User: The target is TsaE from Bacteroidota, a tRNA threonylcarbamoyladenosine biosynthesis protein, and the binder is a nanobody.

Target sequence: MPDPGLRQHNLHIFTKADLPQAAADFLSFIGQKKIILFEGEMAAGKTTFIKAICAQKGVREPVSSPSFSLVNEYETANGELIYHFDFYRINEEAEALDMGALEYFSSGNLCLIEWPSKVVNLLPDEGVEVRIETGDTEEARIISMRVYDGGNDGEEQRV

Starting nanobody: QVQLVESGGGLVQPGGSLRLSCVASGFEDVFLFGSSTGWFRQAPGKEREGLSRITIGRRGRTSYSDSVKGRFTISRDNAKNTVYLQMNSLKPEDTAVYYCARRVITPRGGEVYIYWGQGTQVTVSS

This is the structural model for those sequences.
């Protein structure tokens, strides 16, 4: 049983048929956290997993990585909003600031963020990091999840 | 491939200043938060000494050893993946090889790893 304060957890995808259950398990793991950081190589399956998450919440519209807008907005079955970001193309954090990233991050709505390393200084102090890696077969994936918060980022003040 | 590269070392007179840089690359395979970068030094015949550390994240939290507090300042530019050490009021006893090191948490095992740079020499003498 995972420790609620320092929780890490892995999900295993053997085939694409596992994606709906993996998305449900992911949603159970994150609880009320709203800031979700998706890390991993290009083509590791970040957008595929985000599609499964959105399907689990009843989004019916097509889900794809944003392009020029940097963010897509989806409506869930319950009328809640999901914000899906892809910062791959930005060169400076100011670009994310200019499109209102801080307002999205503080909105209380689920934020699914691809390439979060591009905007480190804008990210809230609490959320979940998700890394997706390929497994032993073409469809296999390992999804590693870690809750982060301000109290567990590192030593307070000692070297 | 993970790499830390220090620069900015050299020869300086007592009382002088130097600014060291540590540029990081290849850290795409680790969790972003829970990571920190520190500065260390080792003089000949002495044990390596930790000097300062800064966390990654919006509020880069810092810490300093008593031996350098007030004289050295750690800072960062996350956009450039660079951490700096501003060294003021340098003394001959600050002569050492200076290293940066980055502490990370791996995704699968949650293990802590520390990656080291090659070091840059700082010499304080008349």
């Amino acid at each position: 049983m995972p420790d609620p304060g320092l929780r890490q957890h892995n999900l295993h995808i053997f085939t694409k048929a596992d994606l709906p259950q993996a998305a449900a398990d992911f949603l159970s793991f994150i609880g009320q956290k709203k800031i979700i950081l998706f890390e991993g190589e290009m083509a590791a399956g970040k957008t595929t997993f985000i599609k499964a998450i959105c399907a689990q919440k009843g989004v019916r519209e097509p889900v794809s990585s944003p392009s020029f807008s940097l963010v897509n907005e989806y409506e869930t079955a319950n009328g809640e909003l999901i914000y899906h970001f892809d910062f791959y193309r930005i060169n400076e954090e100011a670009e994310a600031l200019d499109m209102g990233a801080l307002e999205y991050f503080s909105s209380g709505n689920l934020c699914l963020i691809e390439w979060p390393s591009k905007v480190v200084n804008l990210l809230p102090d609490e959320g979940v990091e998700v890394r997706i890696e390929t497994g032993d077969t073409e469809e296999a994936r390992i999804i590693s999840m870690r809750v982060y918060d301000g109290g567990n980022d590192g030593e307070e003040q000692r070297v | 491939q993970v790499q830390l590269v220090e620069s900015g070392g050299g020869l300086v007179q007592p009382g002088g200043s130097l600014r060291l840089s540590c540029v990081a690359s290849g850290f795409e395979d680790v969790f972003l938060f829970g990571s920190s970068t520190g500065w260390f030094r080792q003089a000949p015949g002495k044990e390596r000494e930790g000097l300062s550390r800064i966390t990654i994240g919006r509020r880069g939290r810092t810490s300093y050893s008593d031996s350098v507090k007030g004289r050295f300042t750690i800072s960062r530019d996350n956009a450039k993946n660079t951490v700096y050490l501003q060294m003021n009021s340098l003394k001959p006893e600050d002569t050492a090889v200076y290293y940066c090191a980055r502490r990370v948490i791996t995704p699968r095992g949650g293990e802590v790893y520390i990656y080291w740079g090659q070091g840059t020499q700082v010499t304080v003498s008349s």

Where do they meet?

Model: The nanobody's CDR1 loop lies against target strands bearing Leu37, Glu129, Arg131 and Arg146, beside a helical patch around Val120. CDR2 and CDR3 add flanking contacts. Numbering is sequential along each chain, with no antibody scheme. All structures and outcomes here come from computed models and comparisons of their interfaces, not from measurement.

User: What does the first trial, binder Arg108 to Asn, do?

Model: In CDR3, Arg108 forms a salt bridge with target Glu133, rests on Ile142 and makes a backbone hydrogen bond to Asn10. The predicted effect is negative. Asn cannot be placed reliably, but it plausibly lacks the reach and charge to pair with Glu133.

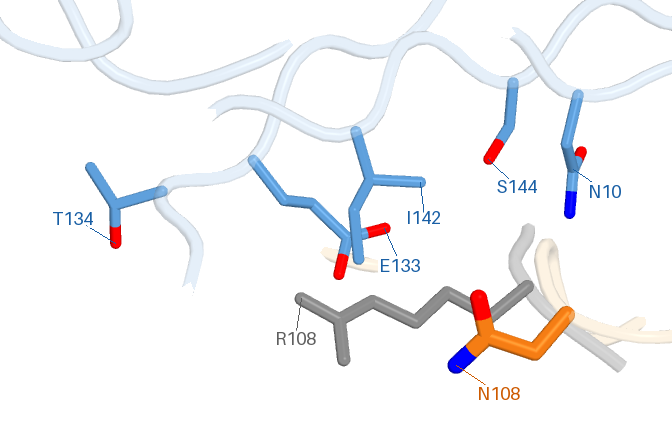
Arg108 to Asn near target Asn10, Glu133 and Ile142, with the old side chain gray, the new one orange and target residues blue. Each close-up shows one of several predicted models, with close polar atoms joined by dashes; the text goes by what most predictions agree on, which may be fewer bonds.

User: And Phe33 to Leu in CDR1?

Model: Phe33 lies against target Leu37, Leu123, Glu129 and Tyr148. Predicted binding is about the same, so Phe stays. Leu loses the Leu123 contact but keeps the others, along with backbone hydrogen bonds to Glu129 and Arg146, suggesting the ring is dispensable.

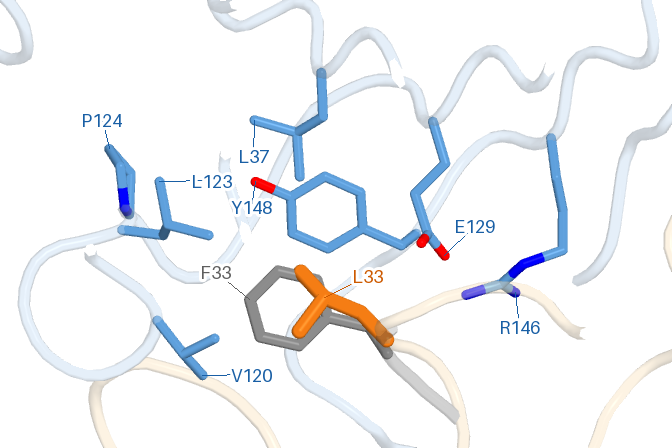
Phe33 to Leu near target Leu37, Leu123 and Tyr148.

User: What about Phe31 to Trp?

Model: This CDR1 ring touches target Glu129, Ser144 and Arg146. The substitution is expected to help and enters the working design. Trp keeps those contacts and adds Gln8, Val130, Arg131 and Met145, probably because its larger ring spans more of the strands.

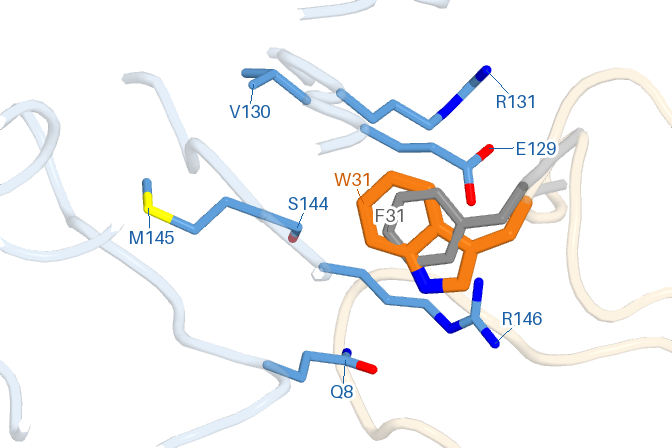
Phe31 to Trp near target Gln8, Arg131 and Arg146.

User: How does Arg58 to Thr fare in CDR2?

Model: Arg58 leans on target Asn121. Replacing it gives a predicted loss, so Arg remains. Thr touches Leu123 and Pro124 and hydrogen-bonds to Asp125, contacts that do not explain the setback.

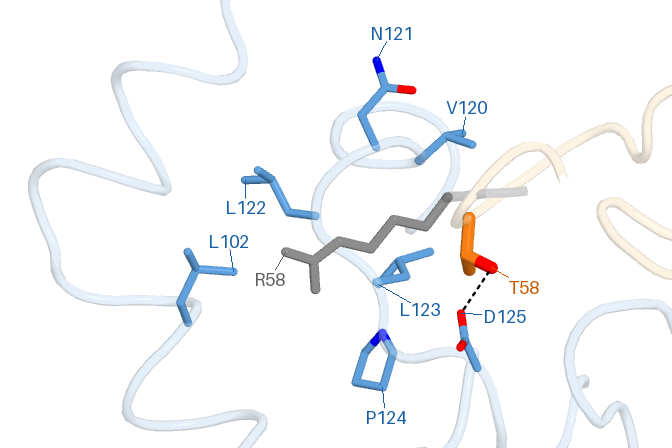
Arg58 to Thr near target Asn121, Pro124 and Asp125.

User: And Leu32 to Ile?

Model: Leu32 in CDR1 sits against target Pro116, Ser117 and Val120, with backbone hydrogen bonds to Glu39 and Glu129. The prediction hardly moves, and Leu stays. Ile covers the same patch and trades the Glu39 bond for packing, so similar hydrophobic bulk seems to suffice.

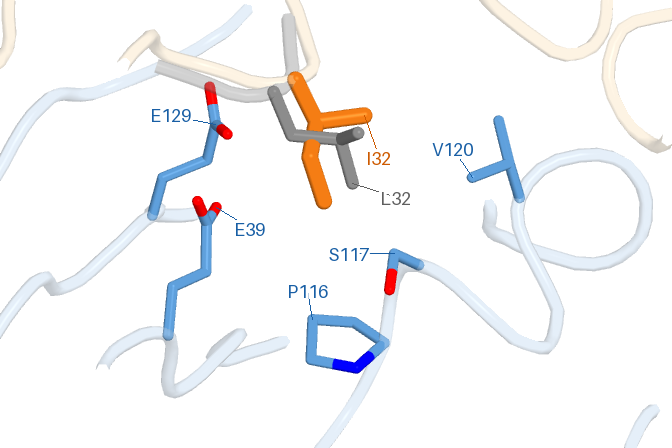
Leu32 to Ile near target Glu39, Pro116 and Val120.

User: What happens with Arg108 to Ser?

Model: Arg108 still pairs with target Glu133. Ser is predicted to weaken binding greatly and is dropped. Its placement is uncertain, but as with Asn, removing the salt bridge is a likely cause.

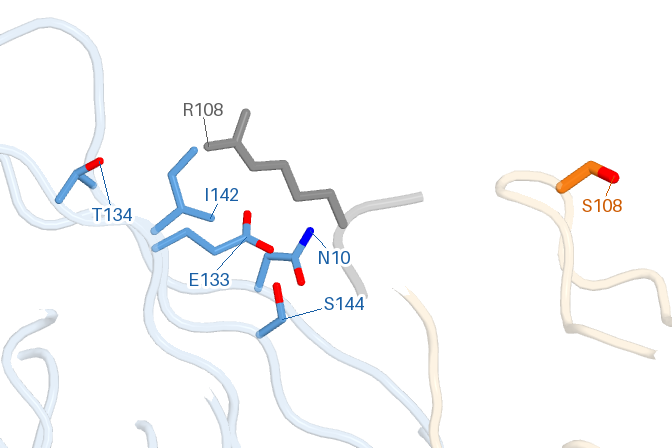
Arg108 to Ser, overlaid on the earlier pose, near target Glu133 and Ile142.

User: What about Trp31 to Phe, Leu32 to Ile and Arg61 to Thr together?

Model: Trp31 spans the target strands, Leu32 covers the helical patch, and Arg61 in CDR2 only grazes target Gly150, Gly151, Gly154 and Glu156. The combination is a large predicted loss and is discarded. No dependable arrangement emerges. Shrinking Trp31 may contribute, but the three effects cannot be separated.

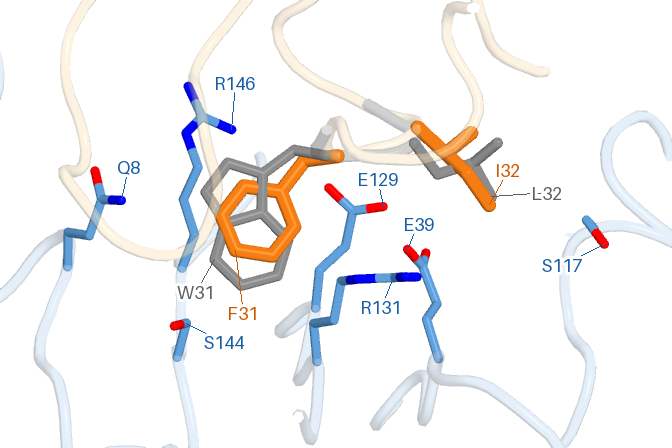
Trp31 to Phe and Leu32 to Ile near target Gln8, Ser117 and Glu129.

User: How does Phe33 to Leu behave with Trp31 present?

Model: Phe33 still contacts target Leu37, Leu123, Glu129 and Tyr148. The predicted effect is again neutral, and Phe is retained. Leu gives up Leu123 while binder Trp31 and Leu32 gain packing against target Glu39, perhaps compensating.

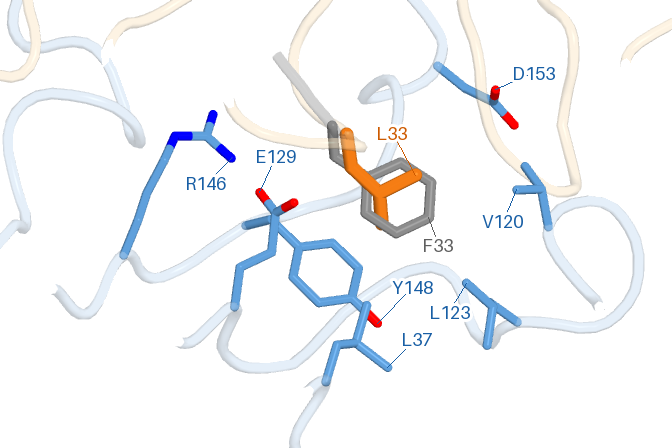
Phe33 to Leu near target Leu37, Glu129 and Tyr148.

User: And Phe33 to Leu combined with Arg58 to Tyr and Pro107 to Val?

Model: Phe33 has those same neighbours, Arg58 touches target Asn121, and Pro107 in CDR3 rests on Arg131 with a backbone hydrogen bond to Gln8. This variant is more likely to bind, by the model, and all three substitutions carry forward.

Leu33 keeps all four packing partners but loses its backbone bond to target Arg146, while Val107 preserves proline's contacts. Tyr58 meets target Asp125, Tyr148, Asp149 and Gly150 and hydrogen-bonds to Asp153. Binder Arg53 now touches Val159 in the target's C-terminal tail, and binder Arg103 pairs with Glu156, though binder Asp29 approaches the like-charged target Glu133. The broader grip near the tail may explain the gain, but no single substitution can be credited.

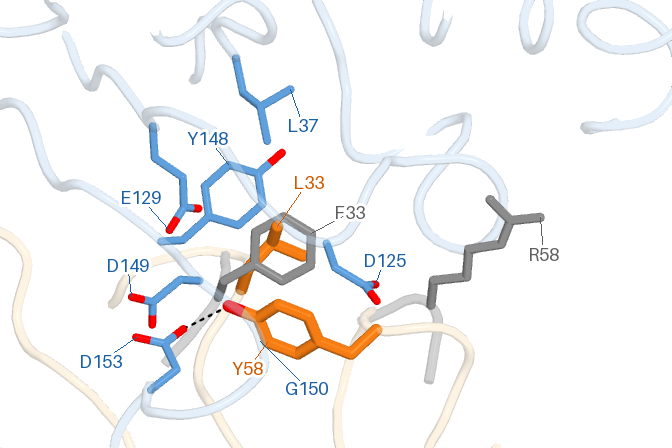
Phe33 to Leu and Arg58 to Tyr near target Leu37, Tyr148 and Asp153.

User: What does Trp31 to Arg do?

Model: Trp31 hydrogen-bonds to target Gln8 and covers the strands around Arg131 and Arg146. The predicted effect is strongly negative, so Trp stays. Arg has no reliable position; presumably it sacrifices the broad ring and brings positive charge near two target arginines.

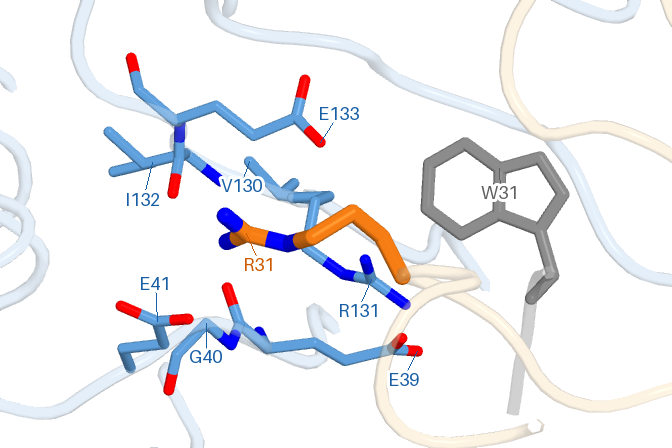
Trp31 to Arg, overlaid on the earlier pose, near target Glu39, Arg131 and Glu133.

User: And Val112 to Thr?

Model: Val112 in CDR3 has no lasting contact with the target. Expected binding is essentially unchanged, and Val remains. Thr finds no steady partner either, and the salt bridge from binder Arg103 to target Glu156 disappears without evident cost.

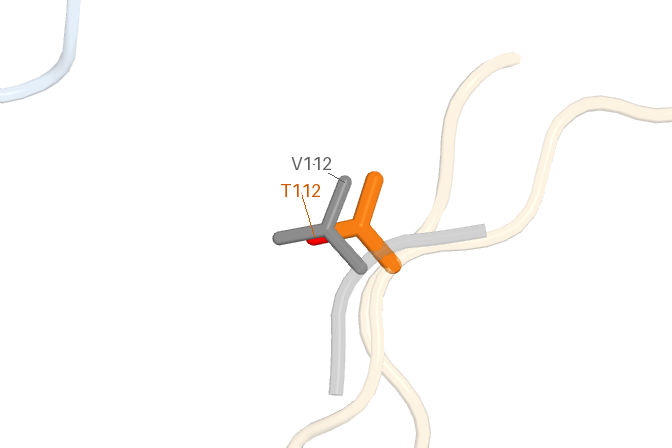
Val112 to Thr, with no target residue close enough to draw.

User: What about Arg103 to Val?

Model: Arg103 in CDR3 pairs with target Glu156. Val is expected to hurt and is not adopted. It touches target Gln157 instead, while binder Arg53 leaves Val159. Positive charge probably suits this acidic tail, although the previous trial suggests that one bridge is not the whole explanation.

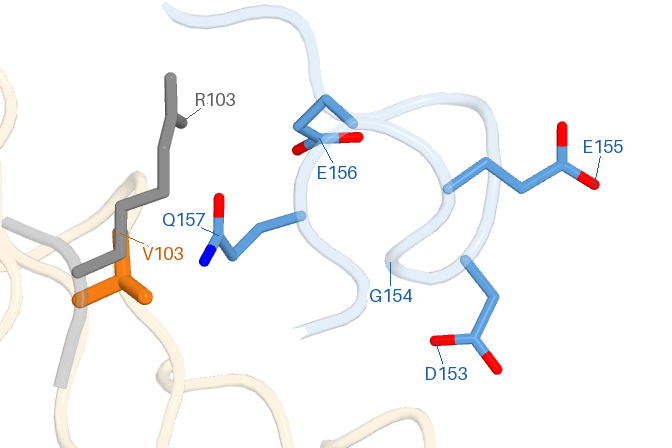
Arg103 to Val near target Glu155, Glu156 and Gln157.

User: How about Gly57 to Arg?

Model: Gly57 in CDR2 just brushes target Val120. By the model, the variant is far less likely to bind, so Gly stays. The new geometry is unresolved; Arg may crowd the interface or disturb a loop shape that needs glycine.

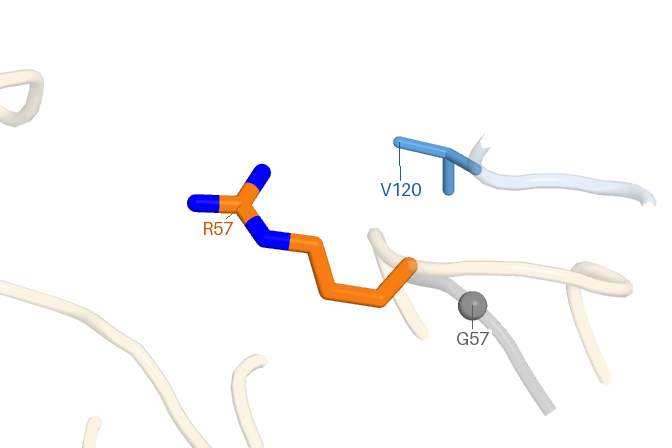
Gly57 to Arg, overlaid on the earlier pose, near target Val120.

User: And Arg103 to Asp?

Model: Arg103 bridges to target Glu156 in the working design. Asp brings a large predicted loss and is rejected. It makes no steady contact, and binder Arg53 and Tyr58 lose target Val159 and Asp149, respectively. Repulsion from the acidic tail could explain why Asp costs more than neutral Val.

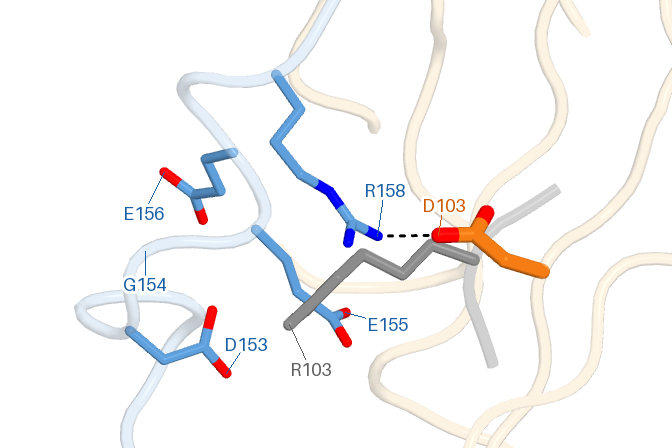
Arg103 to Asp near target Asp153, Glu155 and Glu156.

User: What does Thr55 to Arg do?

Model: Thr55 in CDR2 has no consistent target partner. Arg is predicted to strengthen binding and joins the working design. It forms salt bridges with target Asp153 and Glu156, while binder Arg103 gives up Glu156 and pairs with Glu155. The long, positive side chain apparently reaches acids that Thr cannot.

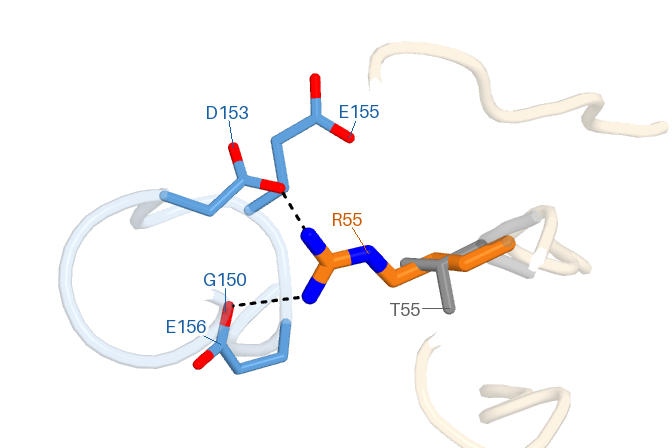
Thr55 to Arg near target Asp153, Glu155 and Glu156.

User: And Ser36 to Lys?

Model: Ser36 in CDR1 hydrogen-bonds to target Glu155. There is no clear predicted change, so Ser stays. Lys only skims Glu155, and binder Arg55 loses its bridge to Asp153, which may offset any benefit from the added charge.

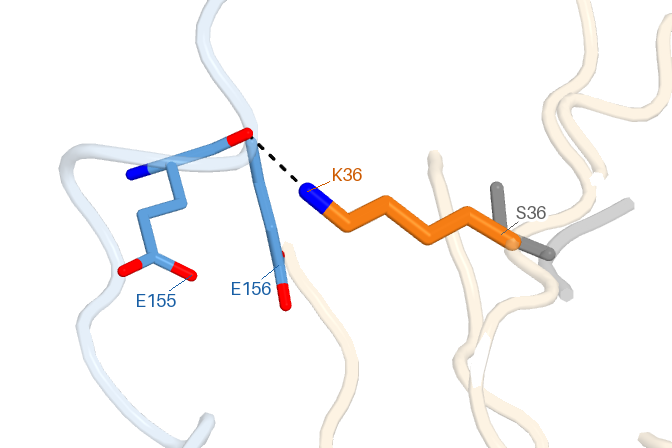
Ser36 to Lys near target Glu155 and Glu156.

User: What about Leu32 to Gln?

Model: Leu32 nestles against target Glu39, Pro116, Ser117 and Val120. Gln is expected to hurt badly and is set aside. Its contacts are uncertain, but since Ile is tolerated, a polar amide probably suits this partly hydrophobic patch poorly.

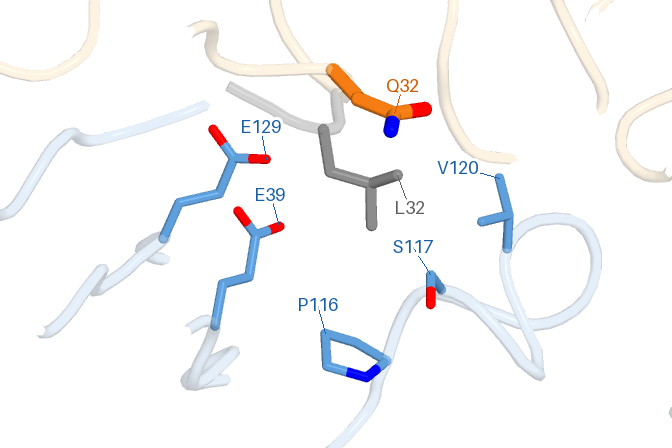
Leu32 to Gln near target Pro116, Ser117 and Val120.

User: Which design comes out best overall?

Model: It carries Phe31 to Trp, Phe33 to Leu, Thr55 to Arg, Arg58 to Tyr and Pro107 to Val. It shows a large predicted gain over the start, with moderate confidence in the modelled interface.

Final nanobody: QVQLVESGGGLVQPGGSLRLSCVASGFEDVWLLGSSTGWFRQAPGKEREGLSRIRIGYRGRTSYSDSVKGRFTISRDNAKNTVYLQMNSLKPEDTAVYYCARRVITVRGGEVYIYWGQGTQVTVSS

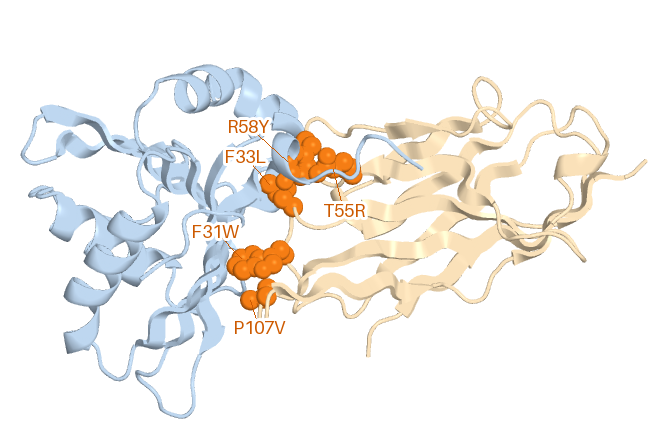
The whole final complex, with the target pale blue, the binder pale orange and side chains that differ from the start as orange spheres.

User: What does this target want from a binder?

Model: The predictions favor a hydrophobic CDR1 anchor, supported by backbone hydrogen bonds: a broad Trp at 31 across the strands, Leu or Ile at 32 against the helical patch, and Leu or Phe at 33 beside target Leu37 and Tyr148. Around it they favor arginines that reach target acids, with binder position 108 facing Glu133 and positions 55 and 103 facing the tail. Binder Tyr58 and Val107 are supported only as part of a combination.

The predictions argue against Arg at 31 or 57, Gln at 32, Thr at 58, short neutral residues at 108, and removing or especially reversing the charge at 103. Added positive charge appears to help where it can form salt bridges, and lying near an acid is not enough.